The target is a transcriptional regulator from the TACK group, possibly a single domain of it: MLTPYEVIVKSALPAIRGLLVRELYTKYGFKQIEIAESLHITQAAVSYYLTYSRGKYIDMLMKHDDILEMIYKLAEDVNNRRLELTELMIRINNIIVVMMKKKYLCDLHKILEPNIDVNNCNLCPEISSHLQT

The starting antibody Fv, numbered sequentially along each chain, is: VH: EVQLVESGGGLVQPGGSLRLSCAASGFTIRNYIMTWVRQAPGKGLEWIGYIRTRDGDAYYASWAKSRSTISRDTSKNTVYLQMGSLRAEDMAVYYCARGMGYGSDPMDAWGQGTTVTVSS VL: AIRMTQSPSSFSASTGDRVTITCQASESVDIRLSWYQQKPGKAPKLLIYYASTLQSGVPSRFSGSGSGTDFTLTISSLQPEDFATYYCAQGPTRGRPTIVFGGGTKVEIK

Folding the sequences together gives this model.
């Protein structure tokens, strides 16, 4: 039984990073080293996210326009100014909190644990009910 | 399943115009870059332009910019190509293609194309 | 504008041959290069993106290499279904929001 946080770490978080890295690389034309510096990650991690093979998690994120807007706004802000690590972490956390409040994690959870009943589950909204973004 | 279906090809006269449609299914075009590519008989692939469907920004090959417009209608999940001042060299199969995620450069899904013939 | 030079333009090969196709950019594109396969009367199909990453469902006999200006597509053991035309394509960069195809390489049966 995976907790919502284990689902996030195994699926949502890599997918968010993958989309962010790809947006910087493709739309904004960043060199891989520039992405590494801007996102406070290694160049090896940038290479990994550029070719992230878990496209099904990315495909699930691509269904949620509000999440994509947050990711793409974050990429735009990275292109326009330097973000400190703390601000970057807060921005990514806010995306995750929105996903929890809106039950966007359920499809990802089902991929990771096929036998879980997500249709009657209210766990992510309840866990996140006191969180502000 | 992802599908792209081009339509609106056919016979046009020199100096005329074309308006092609690319209807998408199995995904929402708003979250992808959509590209038009053409191929003249016996020739290679030639990029025309692409549109960032989220904001509507379009980018064109230098030869196409003055006479081409790429647009989208997200409510119909469709992109369009309009091109005027047609010439014999515009005779081609016209493909639409989807870029991977929000990036444009790997085109991971293609339609079967629609043929435009320019009469003399 | 960037130019993409593909070599050779055509050649004949036999089933089982190791096939190498090259693509050269007039300036560095980093790894912003893709390879496509096209059979007569069909739409192109993506094989490789970001120079060396295999698209899902593409057989492992296909591989790509290179970065910067010089890129190679390799088919380790040519199969009957691999007789086709192959294109490289460069994707957009900062300040150059364009896509450029190579001229194509036709692989014909010997």
């Amino acid at each position: 039984m995976l907790t919502p946080y284990e689902v996030i770490v195994k699926s949502a978080l890599p997918a968010i990073r993958g989309l962010l890295v790809r947006e910087l690389y493709t739309k904004y034309g960043f060199k891989q080293i520039e992405i590494a510096e801007s996102l406070h990650i290694t160049q090896a991690a940038v290479s990994y996210y550029l070719t992230y093979s878990r496209g099904k998690y990315i495909d699930m994120l691509m269904k949620h326009d509000d999440i994509l807007e947050m990711i793409y706004k974050l990429a735009e802000d990275v292109n326009n100014r330097r973000l400190e690590l703390t601000e970057l972490m807060i921005r990514i956390n806010n995306i995750i909190v929105v996903m929890m409040k809106k039950k966007y994690l359920c499809d990802l959870h089902k991929i990771l644990e096929p036998n879980i009943d997500v249709n009657n589950c209210n766990l992510c909204p309840e866990i996140s009910s006191h969180l502000q973004t | 399943e992802v599908q792209l279906v081009e339509s609106g090809g056919g016979l046009v006269q020199p100096g005329g115009s074309l308006r092609l449609s690319c209807a998408a299914s199995g995904f929402t075009i708003r979250n992808y870059i959509m590209t038009w590519v053409r191929q003249a008989p016996g020739k290679g692939l030639e990029w025309i332009g692409y549109i960032r469907t989220r904001d509507g920004d379009a980018y064109y090959a230098s030869w196409a910019k003055s006479r081409s417009t790429i647009s989208r209608d997200t409510s119909k999940n469709t992109v369009y190509l309009q091109m005027g001042s047609l010439r014999a060299e515009d005779m081609a199969v016209y493909y639409c293609a989807r870029g991977m995620g929000y990036g444009s450069d790997p085109m991971d899904a293609w339609g079967q194309g629609t043929t435009v013939t320019v009469s003399s | 504008a960037i130019r993409m030079t593909q070599s050779p333009s055509s050649f004949s090969a036999s089933t089982g041959d190791r096939v190498t196709i090259t693509c050269q950019a007039s300036e560095s594109v980093d790894i912003r290069l893709s390879w496509y396969q096209q059979k007569p009367g069909k739409a192109p199909k993506l094989l490789i993106y970001y120079a060396s990453t295999l698209q899902s469902g593409v057989p492992s006999r296909f591989s790509g290499s290179g970065s910067g200006t010089d890129f190679t597509l390799t088919i380790s053991s040519l199969q009957p279904e691999d007789f086709a035309t192959y294109y490289c394509a460069q994707g957009p960069t900062r300040g150059r929001p364009t896509i450029v195809f190579g001229g194509g390489t036709k692989v014909e049966i010997k």

All structures and binding changes here are computed from modelled interfaces rather than measured.

The first design pairs heavy-chain Tyr102Leu with light-chain Asp30Ile and is disfavored by the calculation. The swaps replace an aromatic ring and a carboxylate with aliphatic groups. Neither this design nor the starting antibody can be placed reliably on the target, so contacts offer no explanation. The start remains the parent, meaning the best design so far.

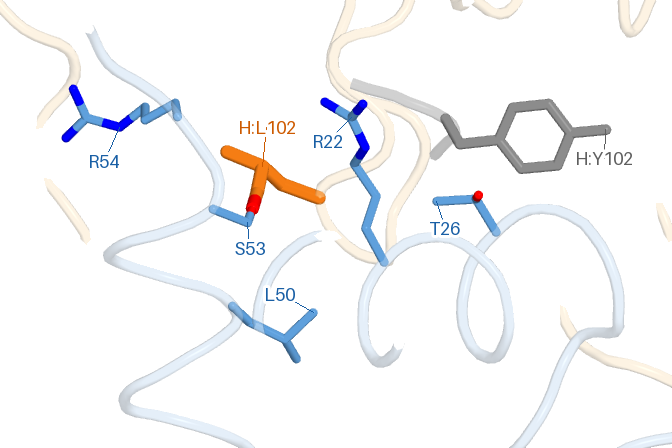
Heavy-chain Tyr102Leu near target Arg22, Thr26 and Leu50, with the parent overlaid on the new pose (old side chain gray, new orange, target blue). Only one of the repeated predictions is pictured each time, with dashes for its possible hydrogen bonds; the text goes by what most predictions agree on, which may be fewer bonds.

Light-chain Arg32Glu with light-chain Pro92Ala is a predicted loss. One swap reverses a charge in CDR-L1 and the other relaxes a backbone constraint in CDR-L3, but the binding geometry stays uncertain.

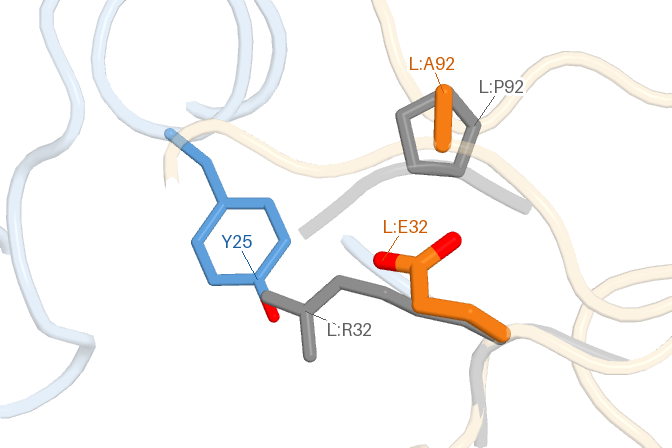
Light-chain Arg32Glu and Pro92Ala with target Tyr25, the parent overlaid on the new pose.

Heavy-chain Ile33Ala with light-chain Thr53Val is computed to be favorable and becomes the parent. A credible pose emerges, in which light-chain Val53 of CDR-L2 rests against target Thr51, while heavy-chain Ala33 makes no persistent contact. Valine may suit the methyl group of the target threonine, or alanine may make room nearby, but the two effects cannot be separated.

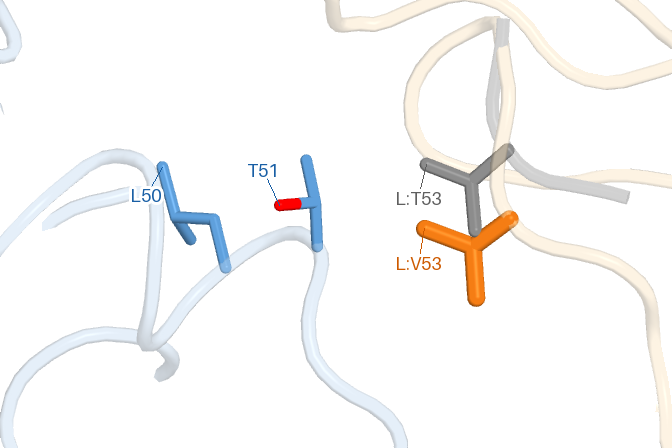
Light-chain Thr53Val beside target Leu50 and Thr51.

Combining heavy-chain Asp55Tyr and light-chain Ile31Met gives a large predicted loss. In the parent, heavy-chain Asp55 forms a salt bridge with target Lys27, and light-chain Ile31 meets target Tyr25 through packing and a backbone hydrogen bond. The new design has no reliable pose, perhaps because it disturbs two attachment points at once.

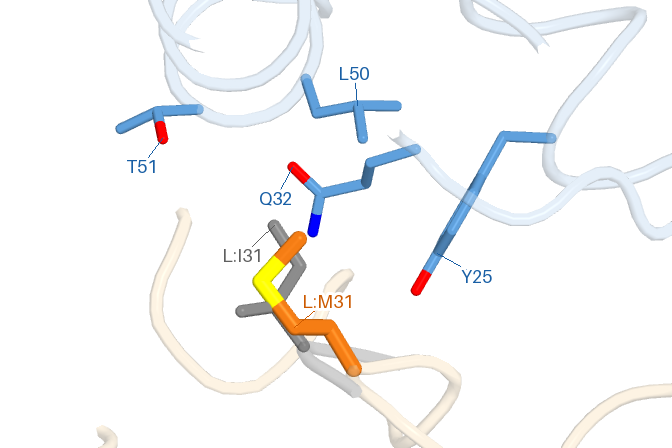
Light-chain Ile31Met among target Tyr25, Gln32, Leu50 and Thr51.

Heavy-chain Arg52Tyr, on its own, is strongly favored by the calculation and is carried forward. The CDR-H2 arginine holds a positive charge close to target Lys27. Tyrosine still lies against that lysine but is neutral, so it probably preserves packing while removing repulsion. Elsewhere, the backbone of heavy-chain Asn31 gains a hydrogen bond to target Tyr72, and light-chain Tyr50 reaches target Arg22.

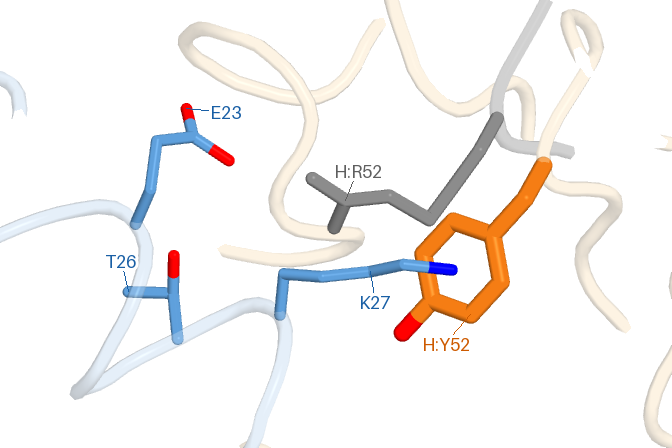
Heavy-chain Arg52Tyr beside target Glu23, Thr26 and Lys27.

Light-chain Asp30Glu plus light-chain Ser52Tyr is inferior by the score. The aspartate hydrogen-bonds to target Tyr25 and Gln32, whereas the longer glutamate keeps the Tyr25 bond, loses Gln32 and leans on target Lys31. The new tyrosine makes fuller contact with target Thr51, but light-chain Tyr50 loses its packing with target Arg22. The shorter acid may fit its partners better.

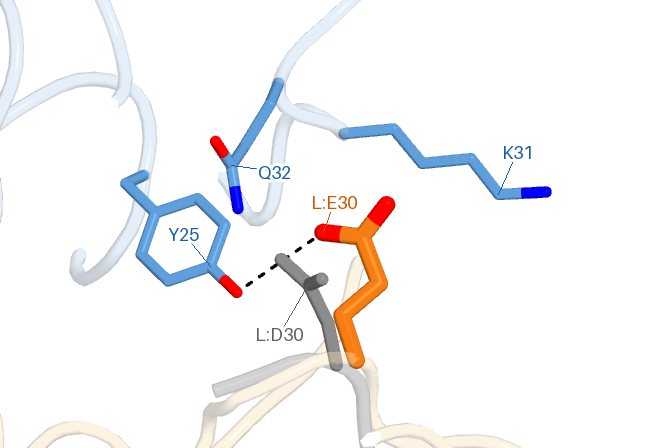
Light-chain Asp30Glu near target Tyr25, Lys31 and Gln32.

The light-chain swaps Val29Asp and Arg32Ile are expected to hurt badly. In the parent, the valine only grazes target Tyr25, while the arginine lies against it and hydrogen-bonds to the target backbone at Tyr25, Gly29 and Phe30. An isoleucine side chain cannot donate such bonds, which may explain why the pose becomes uncertain, although the added negative charge could also contribute.

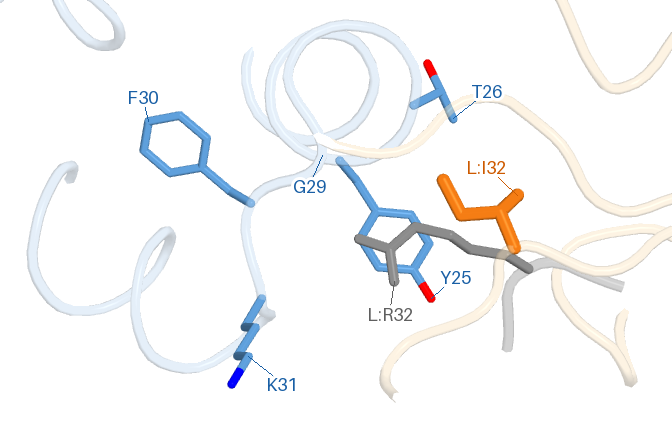
Light-chain Arg32Ile with target Tyr25, Gly29 and Phe30.

Heavy-chain Arg54Gly with light-chain Tyr50Phe is computed to be about neutral, and the parent stays. Glycine gives up a salt bridge to target Glu69, while phenylalanine retains the ring's contacts with target Arg22, Tyr25, Thr26 and Leu50. Unless the swaps offset each other, neither that bridge nor the tyrosine hydroxyl seems to matter much.

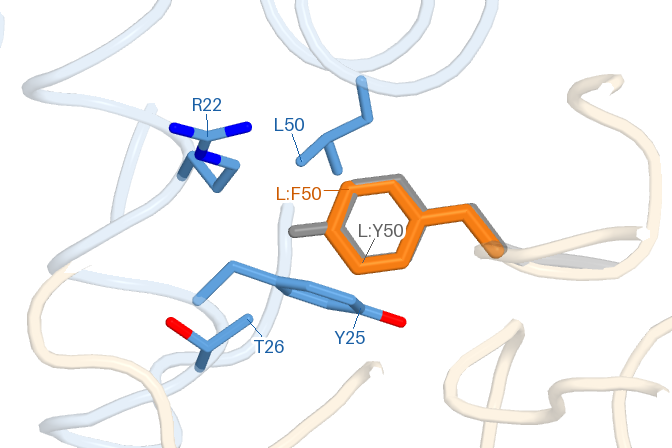
Light-chain Tyr50Phe among target Arg22, Tyr25, Thr26 and Leu50.

The calculation strongly disfavors heavy-chain Arg54Ser with heavy-chain Gly101Phe. Serine drops the bridge to target Glu69, a loss the previous design appears to tolerate, so suspicion falls on the bulk added to CDR-H3. The phenylalanine presses against target Arg22, and heavy-chain Met100 loses its contact there. Backbone hydrogen bonds from heavy-chain Tyr102 to target Glu23 and from heavy-chain Asn31 to target Tyr72 also disappear.

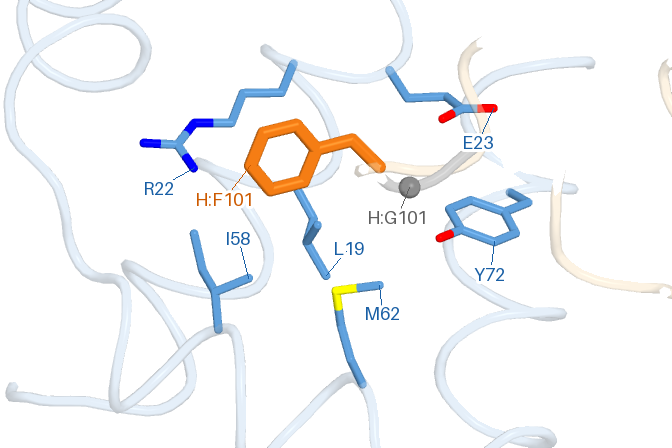
Heavy-chain Gly101Phe near target Arg22, Glu23, Met62 and Tyr72.

A design carrying heavy-chain Asp55Glu and Gly101Arg is computed to be unfavorable. The glutamate forms a salt bridge with target Lys27, and the arginine forms another with target Asp59 while touching target Leu19 and Ile58. However, the arginine also approaches the like charge of target Arg22. Heavy-chain Met100 again loses its packing and heavy-chain Tyr102 its backbone bond, suggesting that the new contacts do not repay the disturbance to the loop.

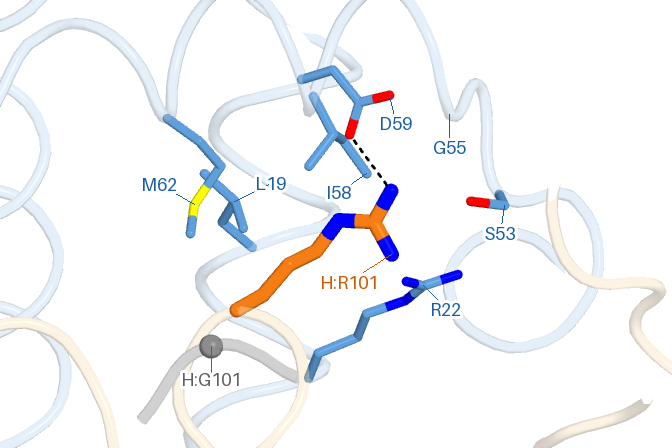
Heavy-chain Gly101Arg among target Leu19, Arg22, Ile58 and Asp59.

Heavy-chain Met100Phe with light-chain Ile31Val is expected to hurt. Phenylalanine contacts target Arg22 as methionine does, while the shorter valine holds target Tyr25 but no longer reaches target Leu50. Heavy-chain Tyr102 also loses its bond to target Glu23. These losses apparently outweigh new packing between heavy-chain Arg54 and target Tyr72.

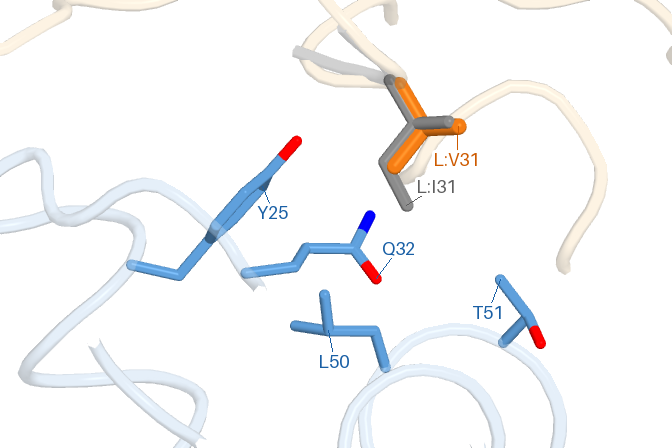
Light-chain Ile31Val near target Tyr25, Gln32 and Leu50.

Together, heavy-chain Met100Glu and Asp105Ile give a predicted loss. The glutamate keeps the packing against target Arg22 and adds a salt bridge, while heavy-chain position 105 only brushes target Thr26 with either residue. The bond from heavy-chain Asn31 to target Tyr72 is lost. The local contacts do not explain the result, though stripping water from a charge can cost more than a salt bridge returns.

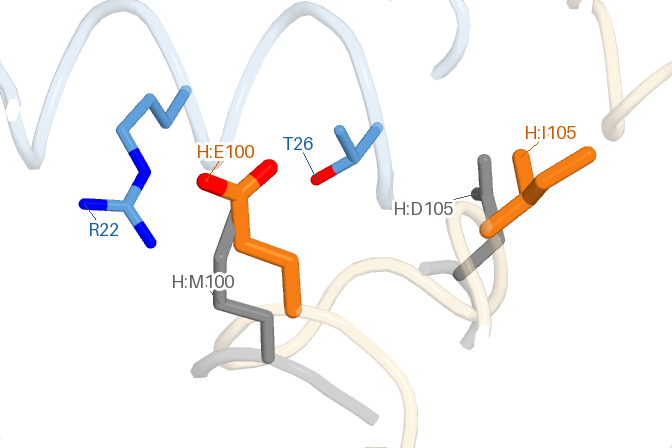
Heavy-chain Met100Glu and Asp105Ile with target Arg22 and Thr26.

Light-chain Arg32Ile alone is far inferior by the score. The model again finds no dependable pose, so this swap is damaging even without light-chain Val29Asp. The likely reason is the loss of the arginine's hydrogen bonds to the target backbone at Tyr25, Gly29 and Phe30. Where a helix gives way to a loop, as here, exposed carbonyls make good partners for a guanidinium group.

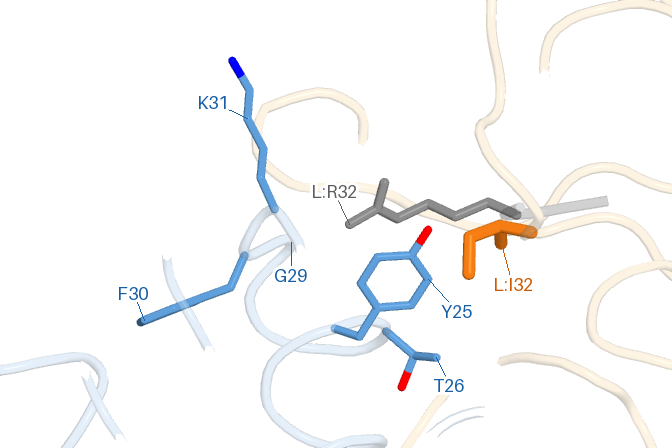
Light-chain Arg32Ile beside target Tyr25, Thr26, Gly29 and Phe30.

Heavy-chain Tyr52Asn with light-chain Pro92Arg is disfavored by the calculation. The small asparagine scarcely reaches target Lys27. The new arginine lies along target Thr26 and Lys27 and bonds to the latter's backbone, but this seems insufficient compensation. Heavy-chain Asn31 loses its bond to target Tyr72, light-chain Arg32 its bond to target Tyr25, and light-chain Tyr50 its contact with target Arg22.

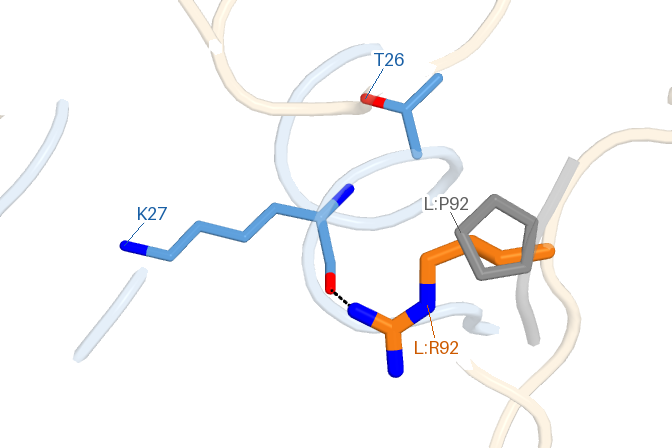
Light-chain Pro92Arg next to target Thr26 and Lys27.

Heavy-chain Tyr52Arg and light-chain Val53Thr, both returns to starting residues, are computed to be highly unfavorable. Threonine still contacts target Thr51, but arginine puts a positive charge back beside target Lys27. The backbone bonds of heavy-chain Asn31 and Tyr102 vanish, as does the packing of heavy-chain Met100. This mirrors the single swap at heavy-chain position 52 and supports repulsion as the cause.

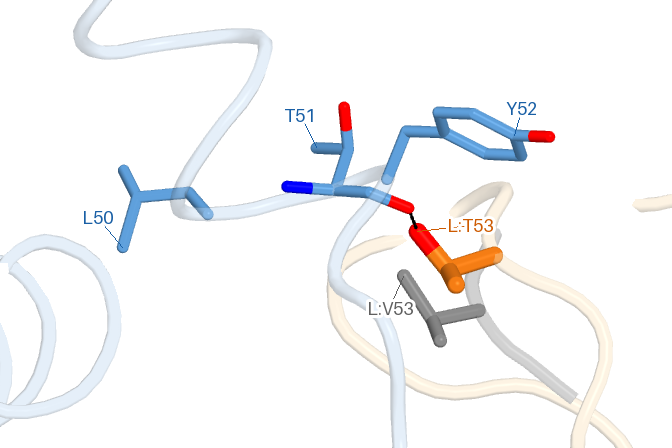
Light-chain Val53Thr with target Leu50, Thr51 and Tyr52.

Heavy-chain Asp108Gly leaves the score essentially unchanged and is not kept. Neither residue engages the target consistently. Elsewhere in CDR-H3, heavy-chain Met100 trades packing for a backbone hydrogen bond to target Arg22, and heavy-chain Tyr102 gains one to target Tyr72, with no clear net effect.

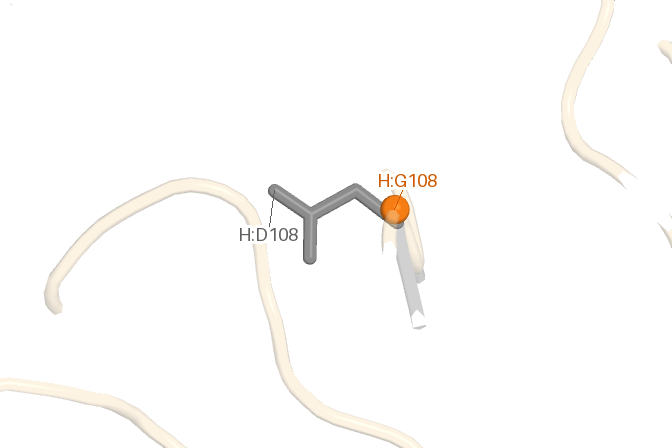
Heavy-chain Asp108Gly, with no target residue near enough to draw.

Heavy-chain Asp55Glu with light-chain Tyr50Asn is a predicted gain and becomes the parent. The longer acid turns a glancing contact with target Lys27 into a salt bridge. Asparagine gives up the ring's broad packing for a hydrogen bond to the backbone of target Leu50. Either swap could be responsible, since neither is tested alone and the same bridge appears in the disfavored design with heavy-chain Gly101Arg.

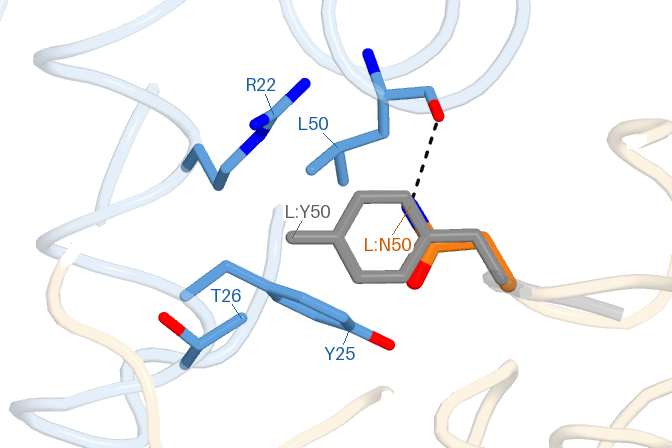
Light-chain Tyr50Asn among target Arg22, Tyr25, Thr26 and Leu50.

This design is the best overall, far superior to the start by the score and with a confidently predicted interface. It carries heavy-chain Ile33Ala, Arg52Tyr and Asp55Glu, and light-chain Tyr50Asn and Thr53Val: VH: EVQLVESGGGLVQPGGSLRLSCAASGFTIRNYAMTWVRQAPGKGLEWIGYIYTREGDAYYASWAKSRSTISRDTSKNTVYLQMGSLRAEDMAVYYCARGMGYGSDPMDAWGQGTTVTVSS VL: AIRMTQSPSSFSASTGDRVTITCQASESVDIRLSWYQQKPGKAPKLLIYNASVLQSGVPSRFSGSGSGTDFTLTISSLQPEDFATYYCAQGPTRGRPTIVFGGGTKVEIK

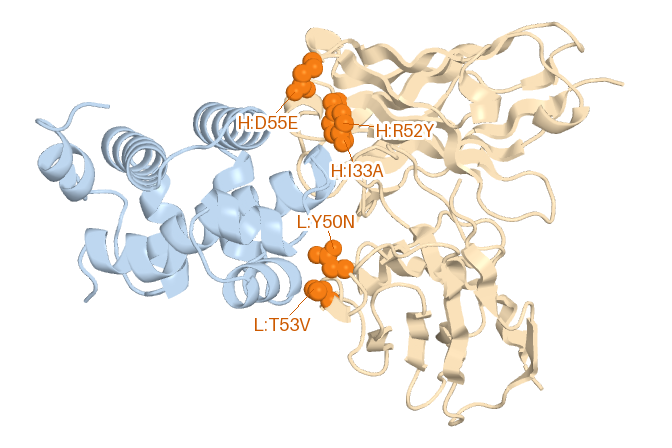
The whole final complex, with the target pale blue, the binder pale orange and side chains that differ from the start as orange spheres.

The predictions favor a binder that holds this target around Tyr25 and Lys27. At target Tyr25, they favor light-chain Arg32 donating hydrogen bonds to the backbone. Paired swaps also suggest keeping a short acid at light-chain position 30 and isoleucine at 31. Nearby, light-chain Asn50 and Val53 suit the backbone of target Leu50 and the surface of target Thr51.

At target Lys27, the predictions favor a neutral aromatic ring at heavy-chain position 52 and, less certainly, an acid long enough to form a salt bridge at 55. In CDR-H3, they favor retaining heavy-chain Met100, Gly101 and Tyr102 against target Arg22, Glu23 and Tyr72. They argue against positive charge beside target Lys27 at heavy-chain position 52, bulk at heavy-chain position 101, and removing the donors of light-chain Arg32. An added salt bridge is not enough for a predicted gain in the designs that give up existing backbone hydrogen bonds.